An aspartate on a helix of the target faces the antibody's CDR-H3 loop, with a leucine and a valine close by. The target is UPF0235 protein A2W00_00375 from unclassified Candidatus Eisenbacteria, and the binder is an Fv.

Target sequence: MSARIAVRVHPGARRAGLQGWRDDGALRIAVAAPPEGGRANRALLELLSDVLGVRRSALTLVRGASARDKVVDVRGLEAAELRRRIAVALREQEGGASD

Starting design: VH: EVQLLESGPGLVKPSQTLSLTCTVSGGSIDSGTALWSWIRQHPGKGLEWIGYISYSGSTNYNPSLKSRVAMSVDTSKNQFSLTLSSVTAADTAVYYCARMLSLFRRFEIWGQGTLVTVSS VL: DIQMTQSPSSLSASVGDRVTIACRASQSIRNRVNWYQQKPGKAPKLLIYAAELLNSGVPSRFSGSGSGTDFTLTISSVRPEDFATYFCQQGYSRHLTFGQGTKVDIK

Here is the predicted structure of the unmutated complex.
């Protein structure tokens, strides 16, 4: 099984992370990597792998390779579980990790 | 998929420095979400976290080992390394390198481990 | 630092049994507990993170629960490949710590 997620990528950010949902349902994501040479795409998929708890190989960039609006296919998660894991990650970012 | 492999001497004499390298393959050490980590396991015992290093060289060490531990990263070789100075028999353990994900600080991928014996 | 105490230290189970392992933190760590399985001669393998989230490729018979200080790992119906040692680990503080382990043996 698989699920797709629409994302809006902001490359070249000082800090990588989730920036919340847009009104259109896309997930806003910042990556530190610049857009050139596919580096932002690699950083995006690494961040999603971390957030969703799936292997990098379960993620496929199916639309928007050269655009900031992208669609990623995620194998091994149903859509409801994908959204739940994003919600958990957003709460973790809001609460901050104790250091 | 990312794989990790520990390398270094299996036998170290007391008072010497233990030195290990972890080679990362199937992916890049240059990752904003990964913290490259060392964990050890004493014979028949539990797991003890040693420290982690980011691809940019930022470190965090276990306070109980901090005075003896140093870690480094070499992005051009896709490797990171551990040194532990002034070793004693108490440092005998299986040493693992691991990829830690910064979200929830979980050890996602582990090397196979290498036994280091400290013996006179 | 944050001490992670597992109970029991060991248990015996038959194939098909429900197994529950507890982990208690010495202070609140919210949901920042991870669970690992280790078989003899092998590296640990991540099972559960954030107290309840199943890592990729982990069978659904594994589940985790808890928040604050008290956490559990449950195997709903133990299989032969599940006989191993299990560790909890907190990711809350800068000093990462593991529980002492729980060995699950065949009865």
């Amino acid at each position: 099984m698989s699920a797709r997620i629409a994302v809006r990528v902001h490359p070249g950010a000082r800090r990588a992370g989730l920036q919340g949902w847009r009104d259109d349902g896309a997930l806003r994501i910042a990556v530190a990597a610049p857009p050139e040479g596919g580096r932002a795409n690699r950083a995006l998929l690494e961040l999603l792998s971390d957030v969703l708890g799936v292997r990098r190989s379960a993620l496929t960039l199916v639309r928007g390779a050269s655009a900031r609006d992208k669609v990623v296919d995620v194998r091994g998660l149903e859509a409801a579980e994908l959204r739940r894991r994003i919600a958990v990650a957003l709460r973790e970012q809001e609460g901050g990790a104790s250091d | 998929e990312v794989q990790l492999l520990e390398s270094g001497p299996g036998l170290v004499k007391p008072s010497q420095t233990l030195s290990l390298t972890c080679t990362v393959s199937g992916g890049s050490i240059d990752s904003g979400t990964a913290l490259w980590s060392w964990i050890r396991q004493h014979p028949g015992k539990g797991l003890e976290w040693i420290g982690y290093i980011s691809y940019s060289g930022s470190t965090n060490y276990n306070p109980s080992l901090k005075s003896r531990v140093a870690m480094s990263v070499d992005t051009s070789k896709n490797q990171f390394s551990l040194t532990l100075s002034s070793v004693t028999a108490a440092d005998t353990a299986v040493y693992y390198c691991a990829r830690m994900l910064s979200l929830f600080r979980r050890f996602e991928i582990w090397g196979q481990g290498t036994l280091v014996t400290v013996s006179s | 630092d944050i001490q992670m105490t597992q109970s029991p230290s060991s248990l015996s189970a038959s194939v098909g049994d429900r197994v529950t392992i507890a982990c208690r933190a010495s202070q609140s760590i919210r949901n920042r507990v991870n669970w690992y399985q280790q078989k003899p001669g092998k590296a640990p393998k991540l099972l559960i993170y954030a107290a309840e989230l199943l890592n990729s490729g982990v069978p659904s018979r594994f589940s985790g629960s808890g928040s604050g200080t008290d956490f559990t790992l449950t195997i709903s119906s133990v299989r032969p490949e599940d006989f191993a040692t299990y560790f909890c680990q907190q990711g809350y503080s800068r000093h990462l710590t593991f529980g002492q382990g729980t060995k699950v043996d065949i009865k």

Heavy- and light-chain residues carry the prefixes H: and L:, target residues carry none, and numbering is sequential along each chain. All structures and outcomes come from comparing computed models of the interface, and none is measured.

In trial 1, H:R105F + H:R106N leaves predicted affinity about the same, so the starting design remains the incumbent. H:Phe105 rests on Ala97, where the arginine had hydrogen-bonded to the Ser98 backbone. H:Asn106 gives up the salt bridge and hydrogen bond to Asp50, but H:Arg99 and H:Thr33 now engage that aspartate, which may compensate.

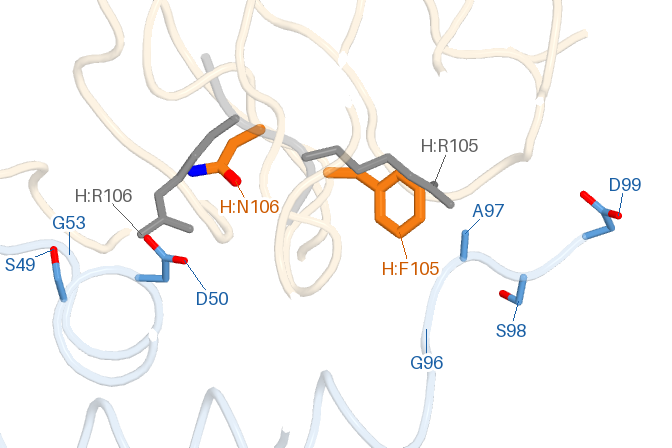
H:R105F + H:R106N near Asp50, Ala97 and Ser98, with old side chains gray, new ones orange and target residues blue. The close-ups each come from a single predicted structure, whose polar contacts are dashed; the text goes by what most predictions agree on, which may be fewer bonds.

Trial 2, H:R105I + L:R32Y, lowers predicted affinity. It removes arginines that bond to the Ser98 backbone and pair with Glu92, respectively. The variant cannot be placed reliably, so its new contacts are unknown.

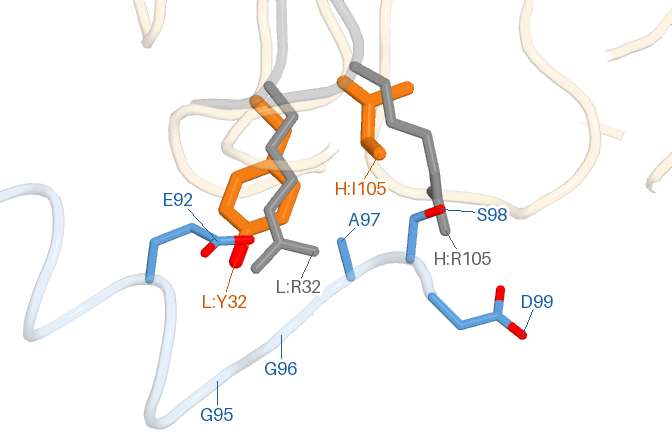
H:R105I + L:R32Y with Glu92, Ala97 and Ser98.

With H:D30I + H:R106P in trial 3, the modelled interaction gets much weaker. H:Asp30 only grazes Arg42 and Glu46, whereas H:Arg106 forms a salt bridge with Asp50. Proline may distort CDR-H3 as well as removing the charge, but there is no dependable pose to confirm this.

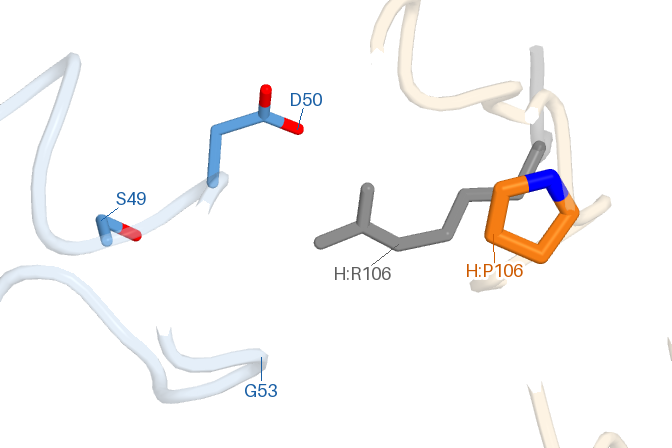
H:R106P beside Ser49, Asp50 and Gly53.

Trial 4 makes H:L101T + L:N31K, and predicted affinity increases greatly. H:Leu101 simply lies against Asp50, while threonine keeps that contact and adds a hydrogen bond, plausibly a better match for a carboxylate. L:Lys31 brushes Glu92, as the asparagine brushed Val88. Elsewhere, H:Phe104 reaches Ala89, and L:Arg30 and L:Tyr49 bond to the backbones of Arg91 and Val51, respectively. The substitutions cannot be credited separately, and both enter the incumbent.

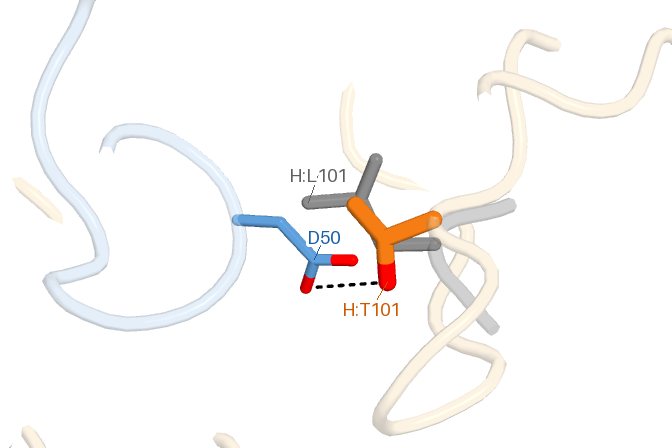
H:L101T beside Asp50.

In trial 5, H:R106G + L:Y49W makes the design far less likely to bind, by the model. Glycine loses the arginine's hold on Asp50. The framework tryptophan lies against Leu52 and Gly53 but lacks the tyrosine's hydrogen bonds to the backbone from Val51 to Gly53. Losing both polar anchors together may be what costs so much.

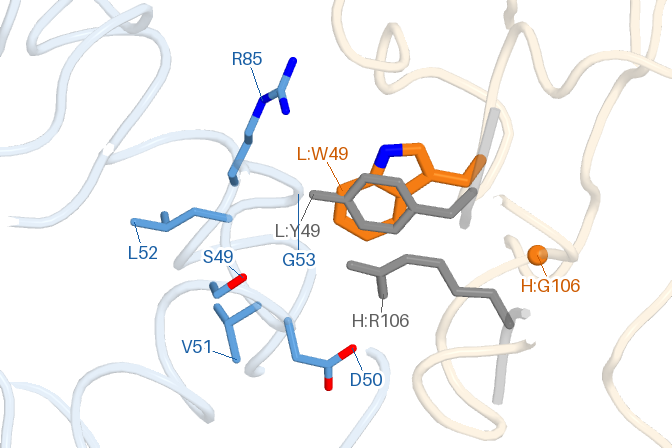
H:R106G + L:Y49W with Asp50, Val51, Leu52 and Gly53.

Predicted affinity is much lower for trial 6, H:T101P + H:R106P. Both replaced residues hydrogen-bond to Asp50, and proline has no donor and restricts the backbone. That is a plausible cause, although the variant's placement is too uncertain to read contacts from.

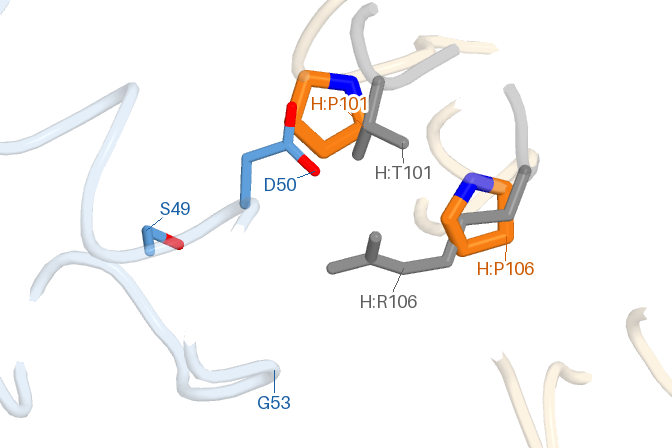
H:T101P + H:R106P laid onto the incumbent's pose, near Ser49, Asp50 and Gly53.

Trial 7, H:T101H + H:R105G, sharply decreases predicted affinity. Histidine retains the threonine's hydrogen bond and packing with Asp50, while glycine drops the salt bridge that H:Arg105 makes with Asp99 in the incumbent. H:Glu108 also comes near Asp50, so repulsion between like charges may contribute.

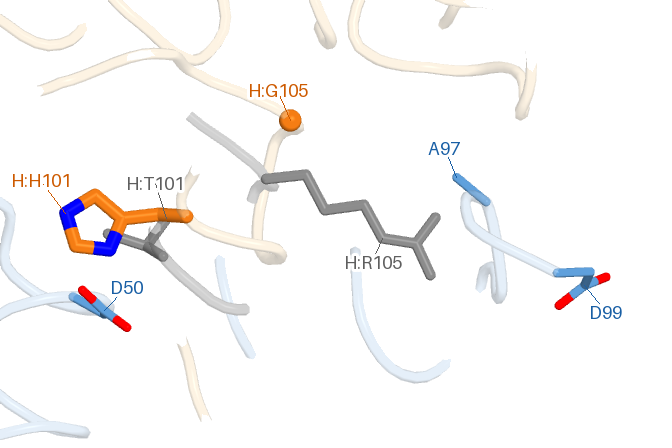
H:T101H + H:R105G with Asp50, Ala97 and Asp99.

After L:L54V + L:Y92G in trial 8, the modelled interaction is essentially unchanged, and the incumbent stays. L:Val54 keeps the hydrogen bond to Arg85, which uses the binder's backbone. In CDR-L3, glycine loses the tyrosine's packing and backbone bond with Ser98. As in trial 1, H:Arg99 and H:Thr33 engage Asp50 while the H:Arg106 salt bridge disappears.

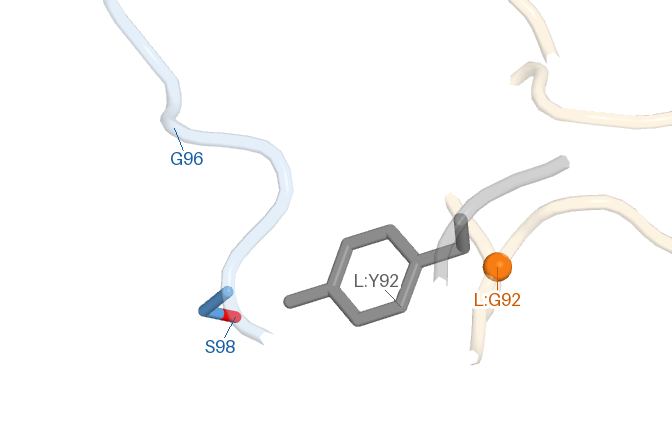
L:Y92G near Gly96 and Ser98.

Trial 9 introduces H:L103N + L:L53I, and the modelled interaction gets far weaker. H:Leu103 bonds to Asp50 through its backbone and touches Gln93, whereas asparagine only skims Asp50 and Val51. L:Ile53 preserves the leucine's contacts with Arg85 and Val88, making the loss of a hydrophobic side chain in CDR-H3 the likelier cause.

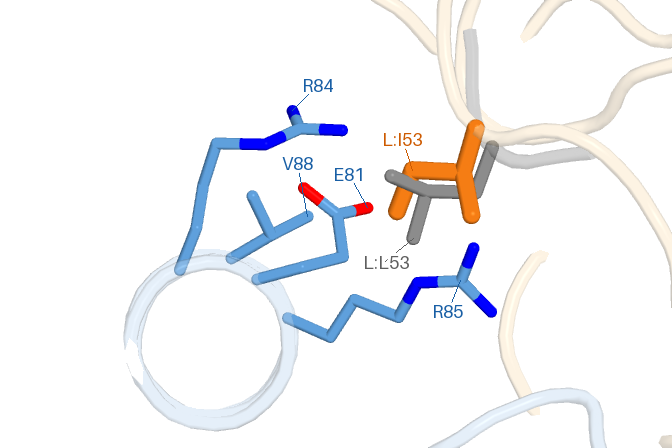
L:L53I among Glu81, Arg84, Arg85 and Val88.

In trial 10, H:L103I + L:N55Y gives higher predicted affinity. Isoleucine keeps the backbone bond to Asp50 and settles against Leu47 and Asp50 instead of Gln93. In CDR-L2, tyrosine covers Gly53, which asparagine hardly reached. Closer packing at either position could explain the gain, and both substitutions are carried forward.

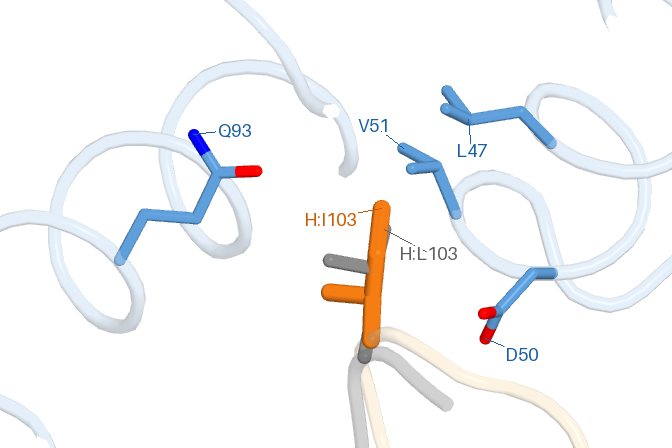
H:L103I with Leu47, Asp50, Val51 and Gln93.

Predicted affinity decreases with H:R105N + L:H95P in trial 11. Asparagine trades the Asp99 salt bridge for a glancing contact with Ser98, and neither L:His95 nor its replacement holds a steady contact. H:Thr101, H:Ser102 and H:Ile103 lose their hydrogen bonds to Asp50, suggesting that CDR-H3 shifts.

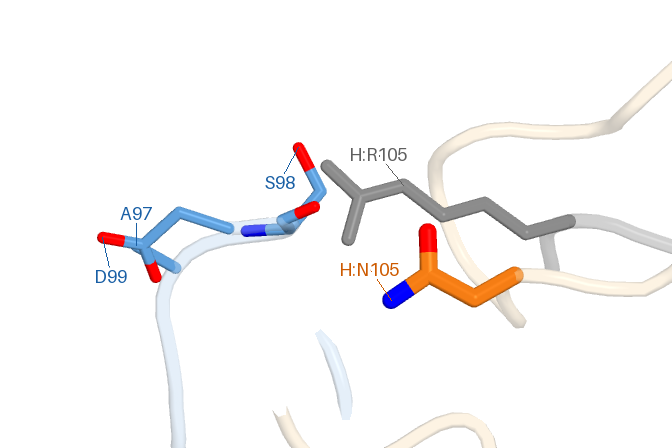
H:R105N beside Ala97, Ser98 and Asp99.

Trial 12, H:T101R + L:R32Y, weakens the modelled interaction. H:Arg101 exchanges the hydrogen bond to Asp50 for one to Ser49 and a salt bridge with Glu46. L:Tyr32 hydrogen-bonds to Glu92 and the Ala97 backbone but cannot replace the arginine's charge pairing with Glu92. The new contacts apparently fail to offset the losses, which include H:Ile103 packing against Leu47.

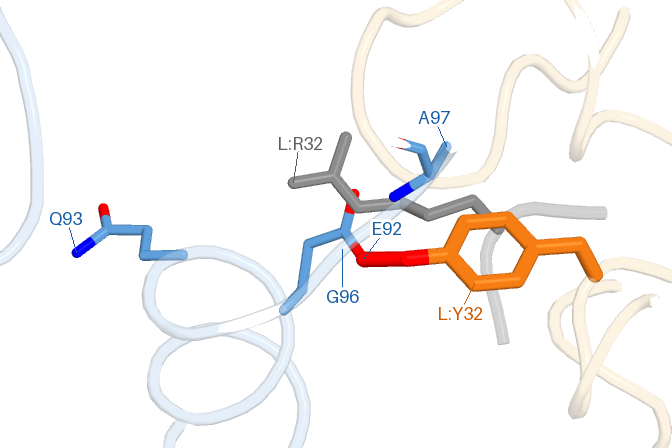
L:R32Y near Glu92, Gln93 and Ala97.

With H:M100L + L:K31I in trial 13, the modelled interaction gets stronger. Neither H:Met100 nor the leucine engages the target steadily, so any effect there is probably indirect. L:Ile31 lies against Glu92, which lysine only brushed, and H:Ile103 gains contact with Val51. The added packing may outweigh the loss of the hydrogen bond from H:Thr101 to Asp50. This variant becomes the incumbent.

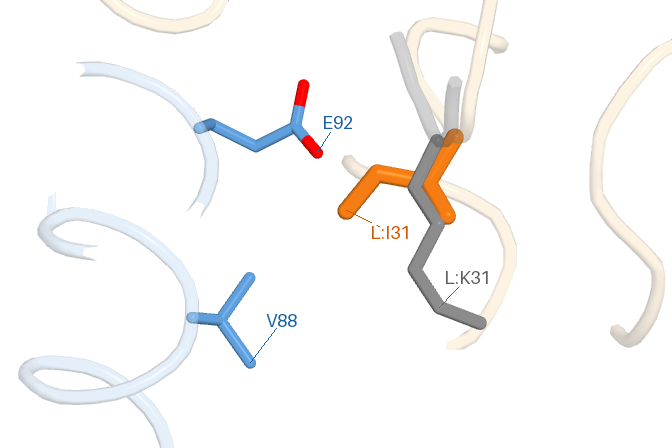
L:K31I beside Val88 and Glu92.

In trial 14, H:I103T + L:I31V is less likely to bind, by the model. Valine maintains the contact with Glu92. Threonine keeps Val51 but loses the isoleucine's contacts with Leu47 and Asp50, and the neighbouring backbone bonds to Asp50 also go. As in trial 9, a smaller, polar residue seems to seat the loop less well.

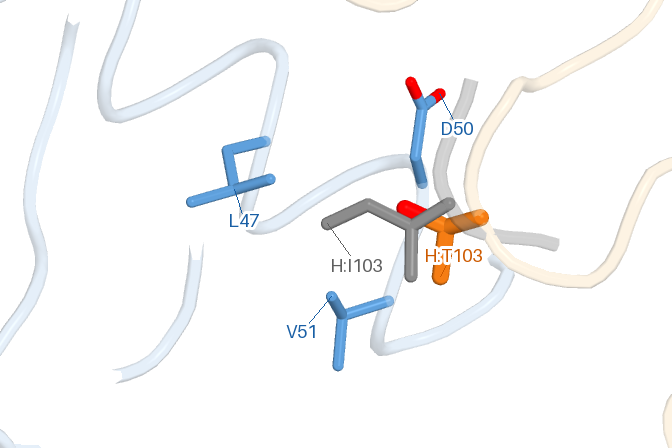
H:I103T with Leu47, Asp50 and Val51.

Trial 15, L:R32P + L:S56P, brings a large decrease in predicted affinity. L:Pro32 still touches Glu92, without the arginine's salt bridge or hydrogen bond. L:Pro56 sits against Gly53 and Val54 but loses the serine's backbone bond to Gly53, consistent with proline's missing amide hydrogen. CDR-H3 backbone bonds to Asp50 are lost too.

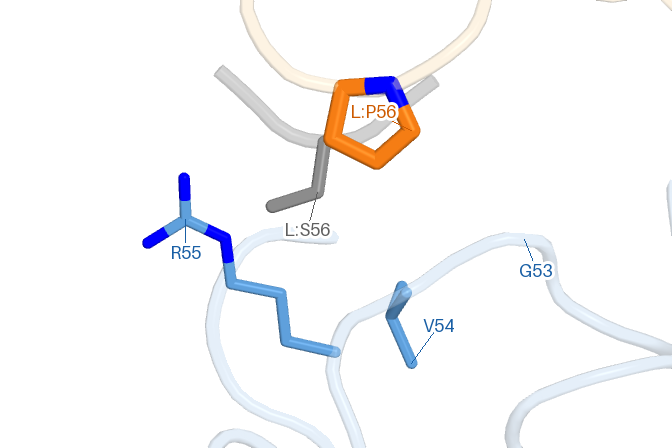
L:S56P near Gly53, Val54 and Arg55.

For H:F104L + L:Y49F in trial 16, predicted affinity is about level, and the incumbent is retained. H:Leu104 keeps Ala89 and Glu92 but no longer engages Asp50, Val51 or Val88. L:Phe49 stays on Gly53 without the tyrosine's hydrogen bonds. H:Thr33 and H:Arg99 pick up Asp50, but the contacts do not fully explain why so much loss is tolerated.

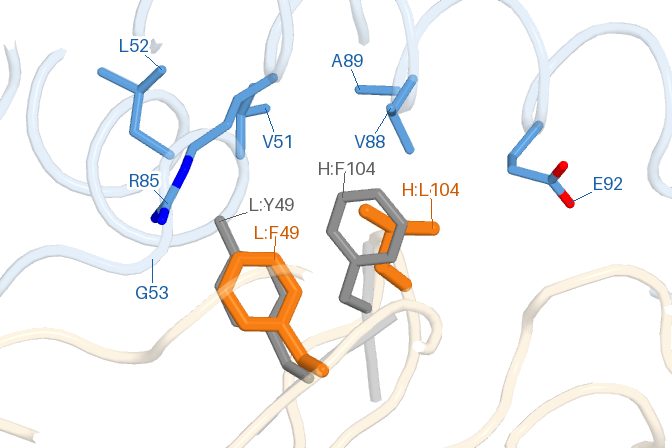
H:F104L + L:Y49F with Val51, Gly53, Val88, Ala89 and Glu92.

The best design overall is that of trial 13, with predicted affinity far higher than at the start. Its net substitutions are H:M100L + H:L101T + H:L103I + L:N31I + L:N55Y.

Final design: VH: EVQLLESGPGLVKPSQTLSLTCTVSGGSIDSGTALWSWIRQHPGKGLEWIGYISYSGSTNYNPSLKSRVAMSVDTSKNQFSLTLSSVTAADTAVYYCARLTSIFRRFEIWGQGTLVTVSS VL: DIQMTQSPSSLSASVGDRVTIACRASQSIRIRVNWYQQKPGKAPKLLIYAAELLYSGVPSRFSGSGSGTDFTLTISSVRPEDFATYFCQQGYSRHLTFGQGTKVDIK

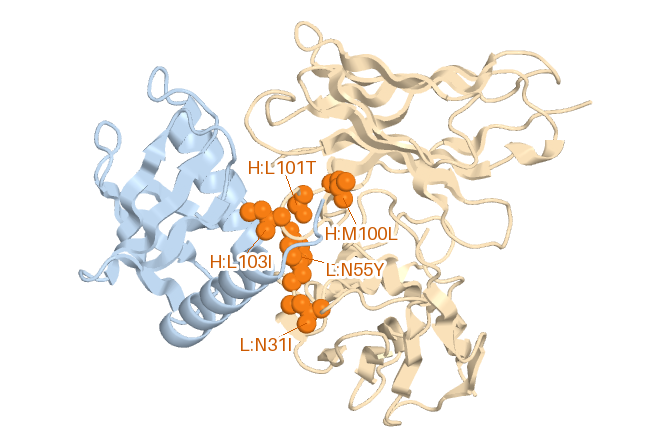
The final complex, with the target pale blue, the binder pale orange and side chains that differ from the start as orange spheres.

The predictions favor a CDR-H3 that surrounds Asp50, with backbone hydrogen bonds from H:Ser102 through H:Phe104, a small polar H:Thr101 and a positive partner such as H:Arg106. Hydrophobic side chains suit the adjacent surface, with H:Ile103 against Leu47 and Val51, and phenylalanine or leucine at H:104 against Ala89. Arginines at L:32 and H:105 complement Glu92 and Asp99, while L:Ile31 and L:Tyr55 add packing on Glu92 and Gly53, and L:Ser56 bonds to the Gly53 backbone.

The predictions disfavor small polar residues at H:103, bulky histidine or arginine at H:101, tyrosine at L:32, glycine at H:105 or H:106, and proline at the hydrogen-bonding loop positions tested. Because every trial pairs substitutions, each of these single-position preferences remains an inference.